# Fitting a minibinder to the side of a helical bundle

The side of a helical bundle poses an awkward chemical problem. Oily side chains that are favorable to bury lie among charged ones that prefer water, so a binder must cover the former without stranding the latter. Here the target is a four-helix bundle copper-binding protein from Bacillaceae, and the site mixes leucines, isoleucines and aromatic rings with mostly acidic neighbors.

Target sequence: MAIERDKNIIELCISCKDMCADWLEEHNIKSPLQASNDCEKLMLECYDICSYTITALQRETPFAKEICQLCELICESCGNECTSSDSTQTQKCADLCYEVAESCRIRLF

The starting design, a 64-residue minibinder: MRALLPYLMRRVRRAIAAEPEETDEVRWNRNLLSAMESLEPRDEWIVNKVETHRAGERGEPPPQ

All structures and binding outcomes here are model predictions, and experiments could tell a different story.

The binder meets the target with two helices. The first lies against target F63, E66 and L70, while the second runs from target R59, past Y52, to D38 and E81. Each candidate adds one mutation to the working design, meaning the best design so far, and is compared with it.

## 1. N31R

N31R underperforms the starting design in silico. Binder N31, in the second helix, has a backbone hydrogen bond with target Y52, whereas arginine finds no lasting partner. Binder W28 also loses its hydrogen bond to target T55, and binder L32 its contact with Y52, suggesting that the mutation unsettles the neighboring fit.

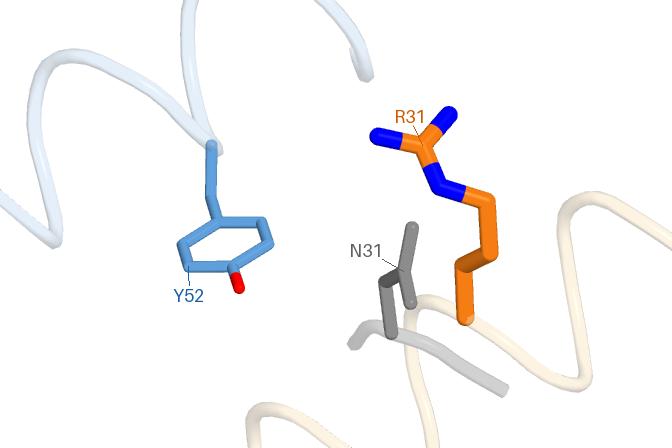
N31R beside target Y52, with the old side chain in gray, the new one in orange and the target in blue. Each close-up shows one of several predicted models, with close polar atoms joined by dashes; the discussion ignores those that don't recur across predictions.

## 2. L32I

L32I is expected to reduce affinity. The original leucine, in the second helix, rests against target Y52 and I67, and the variant has no reliable predicted placement. Isoleucine is just as oily but branches closer to the backbone, so shape probably matters here.

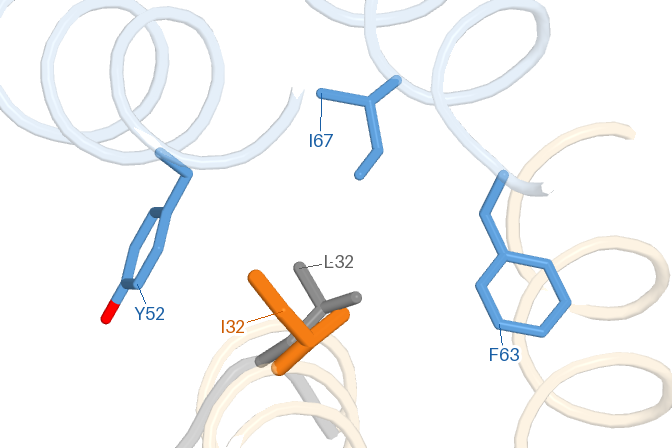
L32I with target Y52, F63 and I67.

## 3. M36W

The calculation strongly disfavors M36W. This second-helix methionine only grazes target I49 and L70, which might look like room to grow. Yet the tryptophan variant cannot be placed with confidence, perhaps because a rigid double ring does not fit where a flexible chain does.

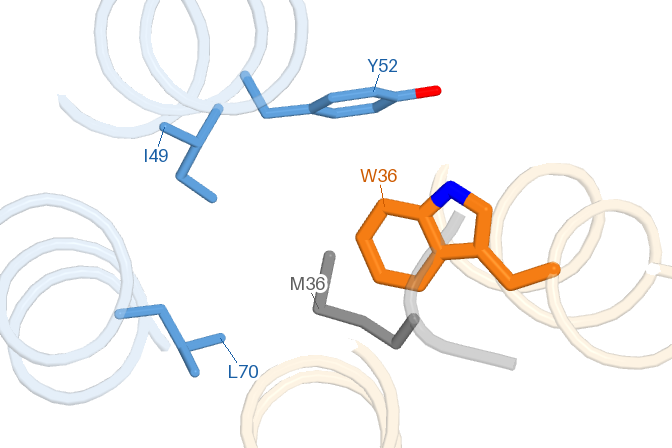
M36W laid onto the earlier design's pose, with target I49, Y52 and L70.

## 4. E25S

E25S is expected to give a much weaker binder. Binder E25, early in the second helix, makes only glancing contact with target R59 and P62, and serine leaves the binding mode uncertain. Such light contacts do not explain so large an effect. Lost attraction to the positive R59, or serine's poorer tendency to form helices, may contribute.

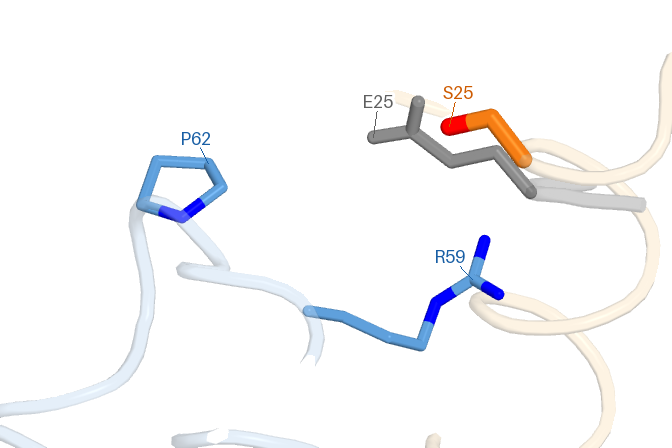
E25S with target R59 and P62.

## 5. L5E

L5E underperforms by a wide margin in silico. Leucine in the binder's first helix lies against target L70, and with glutamate no dependable arrangement emerges. The likely problem is that a carboxylate must give up water to face a hydrocarbon that offers nothing in return.

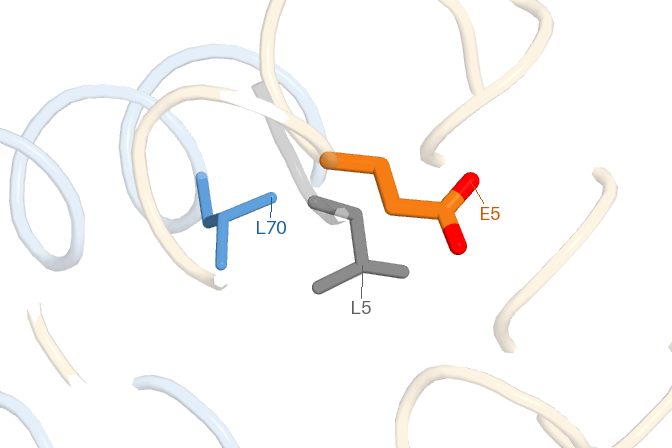
L5E laid onto the earlier design's pose, with target L70.

## 6. L4Y

L4Y is disfavored by the calculation. Binder L4, also in the first helix, nestles against target E66, Q69 and L70. Where the tyrosine would settle is unclear, but its longer, flat side chain may fit this spot less well than a compact leucine.

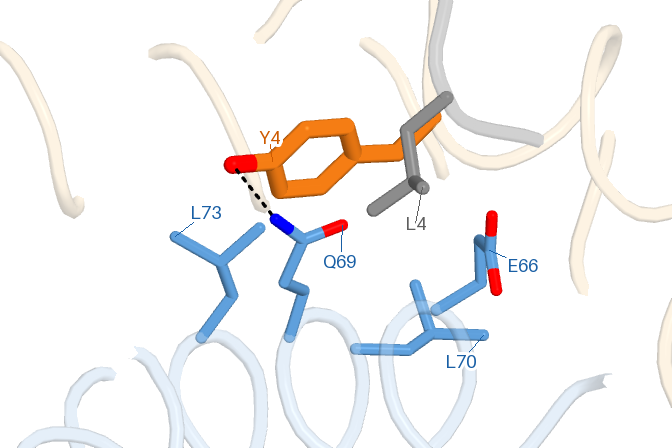
L4Y with target E66, Q69, L70 and L73.

## 7. Y7L

Lower affinity is expected for Y7L. The first-helix tyrosine leans on target E66, while leucine keeps no consistent contact with the target. Even a glutamate has a carbon stem that a ring can cover, and leucine may be too short to reach it.

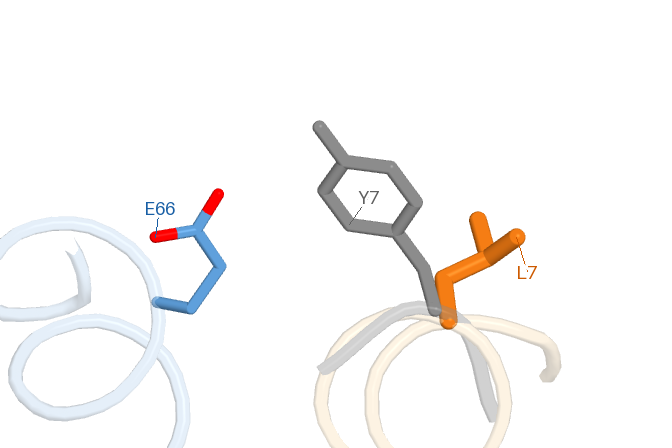
Y7L with target E66.

## 8. N31Q

The N31Q candidate underperforms in silico. Glutamine keeps asparagine's amide and adds one carbon, yet the backbone hydrogen bond with target Y52 gives way to a faint touch. As with arginine, binder W28 loses its bond to target T55 and binder L32 parts from Y52. Extra length seems awkward in this working design.

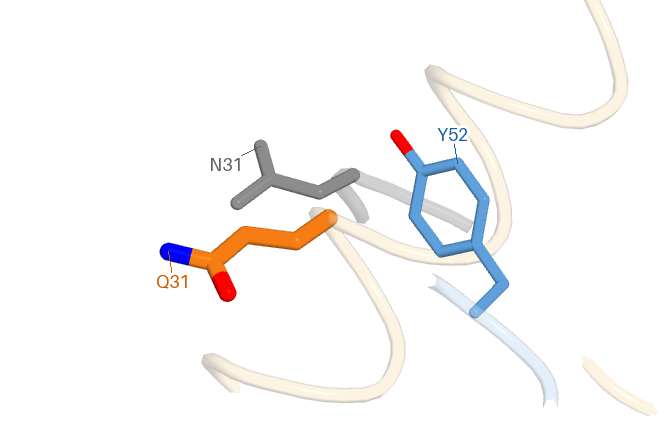
N31Q with target Y52.

## 9. A35I

A35I is expected to reduce affinity sharply. The small alanine in the binder's second helix sits against target Y52, and the isoleucine variant finds no convincing position. Branching right beside the backbone could crowd the target's ring.

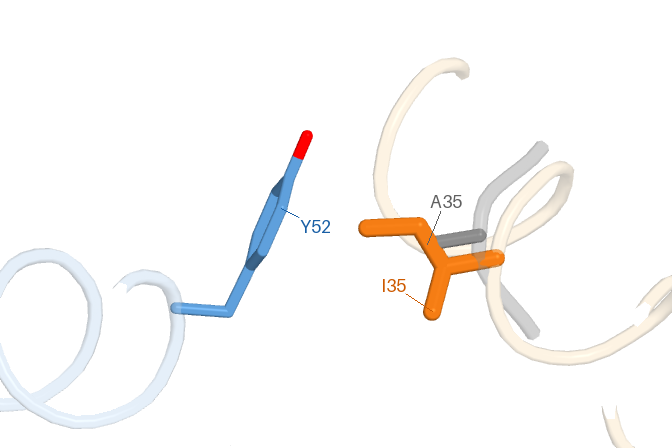
A35I with target Y52.

## 10. L32E

L32E is heavily disfavored by the calculation. Leucine's fit against target Y52 and I67 is replaced by a poorly defined complex. The penalty exceeds that of isoleucine, consistent with a nonpolar spot where a changed shape is costly and a buried charge is costlier still.

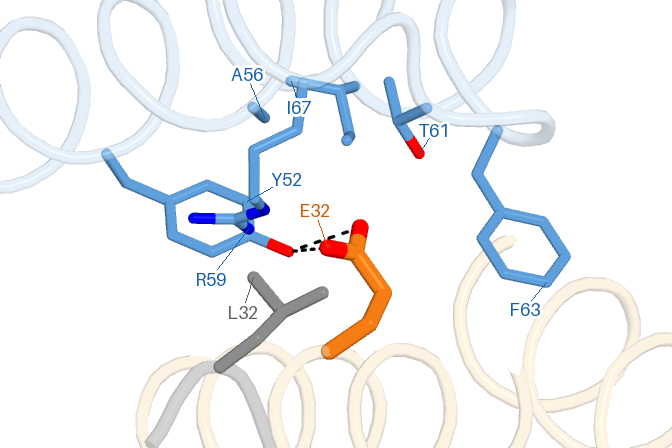
L32E with target Y52, A56, R59, T61, F63 and I67.

## 11. L39Y

With L39Y, a far weaker binder is expected. Binder L39, midway along the second helix, meets target I74, and the variant's placement is unresolved. Tyrosine may be too bulky for this aliphatic pairing, or may bury its hydroxyl without a partner.

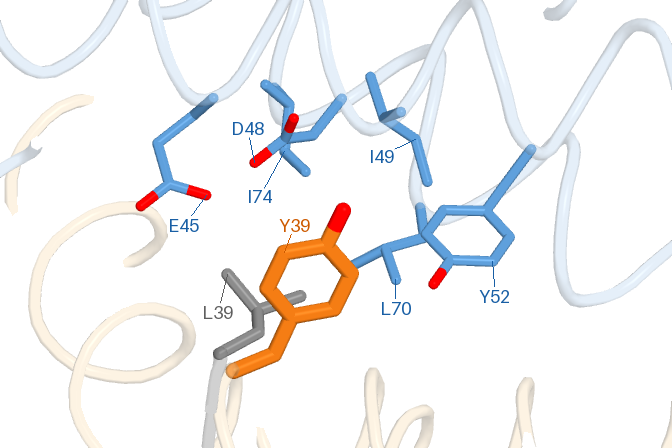
L39Y with target E45, D48, I49, Y52, L70 and I74.

## 12. N31K

The calculation disfavors N31K. Asparagine's backbone hydrogen bond with target Y52 has no clear successor, because the lysine variant cannot be positioned reliably. The result echoes the other long side chains tried here, and the starting sequence remains the working design.

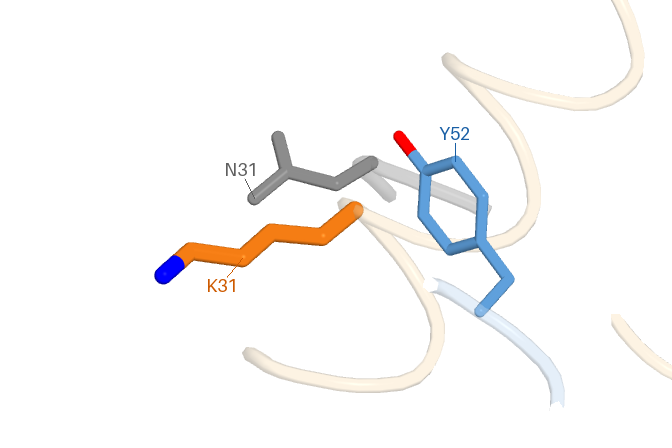
N31K with target Y52.

## 13. A35Y

A35Y outperforms the working design by a wide margin in silico. Where alanine reaches only target Y52, tyrosine lies against D48, I49 and Y52. Elsewhere, binder D24 gains a salt bridge with target R59.

Isoleucine has the opposite effect at this position, so added bulk alone is not the explanation. Tyrosine branches farther from the backbone, which plausibly lets its flat ring extend along the target helix without crowding it. A35Y is carried forward.

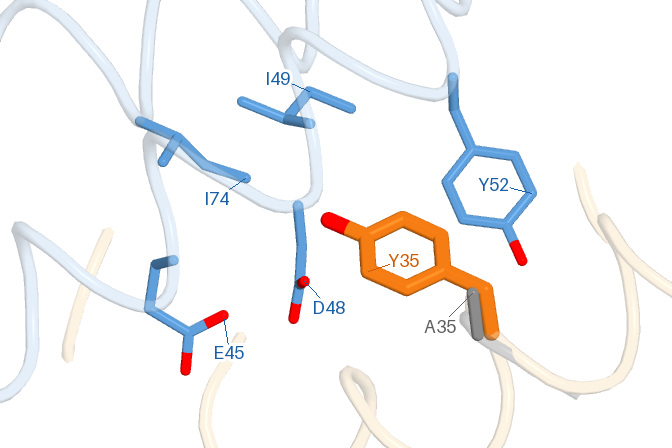
A35Y with target E45, D48, I49, Y52 and I74.

## 14. N31S

N31S is expected to leave affinity about the same. In the new working design, binder N31 only brushes target Y52. Serine makes both backbone and side-chain hydrogen bonds with that residue, and binder D24 adds a backbone hydrogen bond with target R59. These bonds may simply replace ones made with water, for little net gain. The working design keeps asparagine.

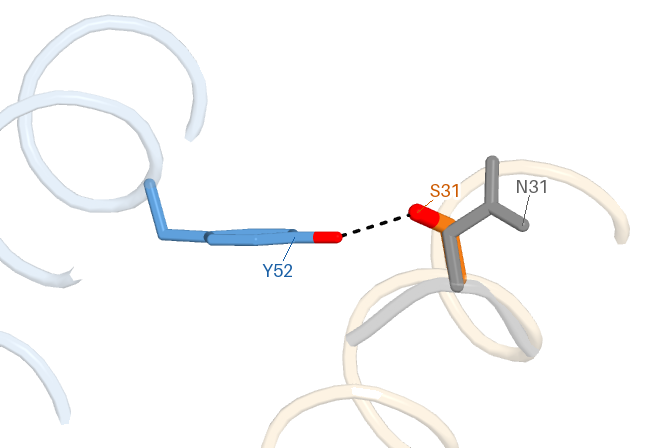
N31S with target Y52.

## 15. W28V

W28V greatly underperforms in silico. The second-helix tryptophan spreads over target T55, A56, R59 and T61 and hydrogen bonds to T55. Valine can supply neither that broad surface nor the ring's hydrogen bond donor, which probably explains why the variant has no well-defined seat on the target.

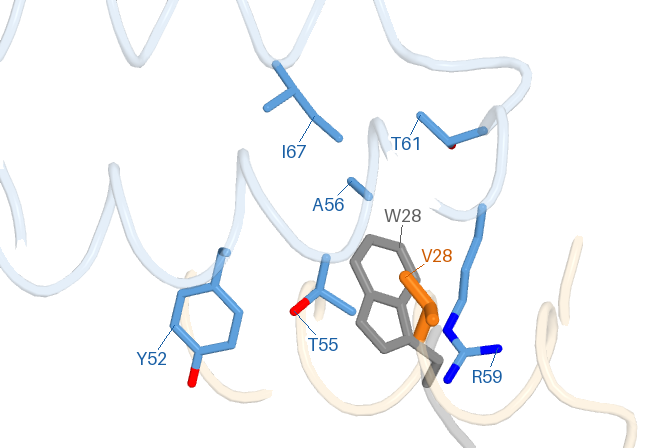
W28V with target Y52, T55, A56, R59, T61 and I67.

## 16. D43Y

D43Y is expected to enhance affinity. The aspartate in the binder's second helix has no stable target contact, whereas tyrosine reaches target L70 and L73. Binder I46 also regains a contact with target L42 seen in the starting design. The benefit likely comes from trading an unpaired charge for a ring that covers nonpolar surface. D43Y joins A35Y in the working design.

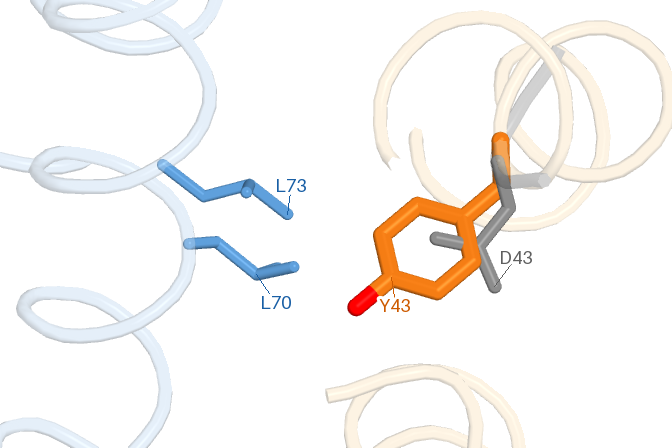
D43Y with target L70 and L73.

## 17. M1F

M1F is strongly disfavored by the calculation. In the loop at the binder's N-terminus, methionine and phenylalanine both contact target L73. Binder V47 and V50 gain contacts with target L73 and E76, respectively, while binder W28 loses its hydrogen bond to target T55. The binder may shift to accommodate the ring, but these changes do not readily explain the size of the penalty.

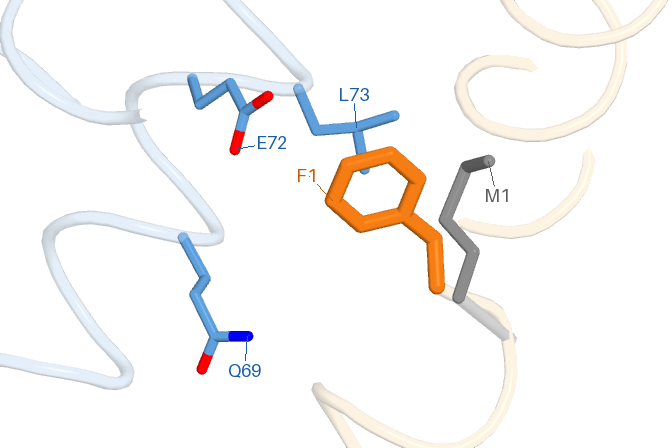
M1F with target Q69, E72 and L73.

## 18. N31R

N31R, now alongside A35Y and D43Y, roughly matches the working design in silico. Asparagine has its backbone hydrogen bond with target Y52 in this background, while arginine merely skims that residue, and binder W28 again loses its bond to target T55.

Unlike in the first candidate, binder L32 does not lose its contact with Y52. The added tyrosines may steady the interface enough to absorb the change. With no advantage, the mutation is not kept.

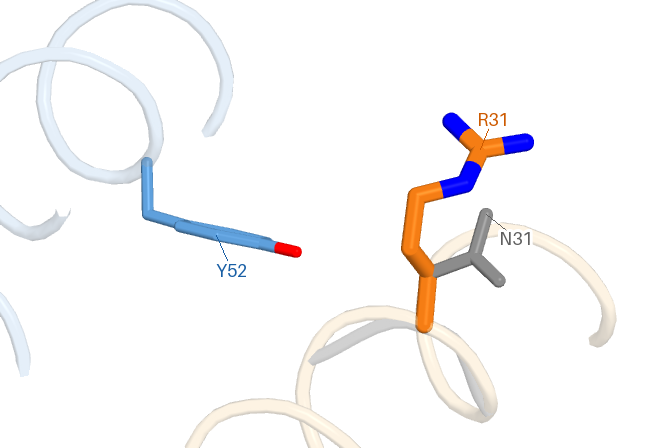
N31R with target Y52.

## The final design

The best design overall carries A35Y and D43Y. It has a confidently predicted interface and is expected to be a much stronger binder than the starting design.

Final sequence: MRALLPYLMRRVRRAIAAEPEETDEVRWNRNLLSYMESLEPRYEWIVNKVETHRAGERGEPPPQ

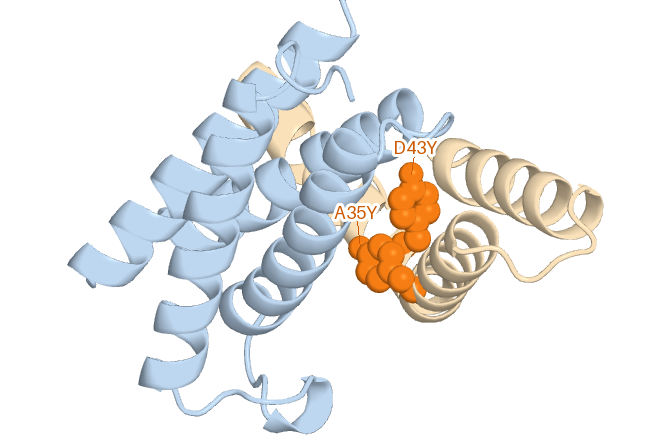
The whole final complex, with the target in pale blue, the binder in pale orange and the side chains that differ from the start as orange spheres.

## What this target wants from a binder

The predictions favor a closely fitted nonpolar center, extended by aromatic rings where they can reach more target surface. Binder Y35 covers target D48, I49 and Y52, and binder Y43 covers target L70 and L73. The existing rings are worth keeping too: binder W28 against the target stretch from T55 to T61, and binder Y7 against target E66. At binder positions 4, 5, 32 and 39, leucine is preferred to every replacement tried, as is methionine at 1 and 36.

Around this center, the final model pairs opposite charges. Binder R11, R42 and R54 meet target E66, E45 and E76, respectively, binder K49 meets target D38 and E81, and binder E25 meets target R59. Of these binder residues only E25 is tested by mutation, and the calculation much prefers it to serine. Binder position 31 offers no predicted gain from any substitution tried, although its tolerance depends on the rest of the design.

The predictions argue against negative charge at binder positions 5 and 32, branching close to the backbone at 32 and 35, and smaller side chains at 7 and 28. They also disfavor the rings tried at 1, 4, 36 and 39, so an aromatic residue appears to help only where the local shape leaves room for it.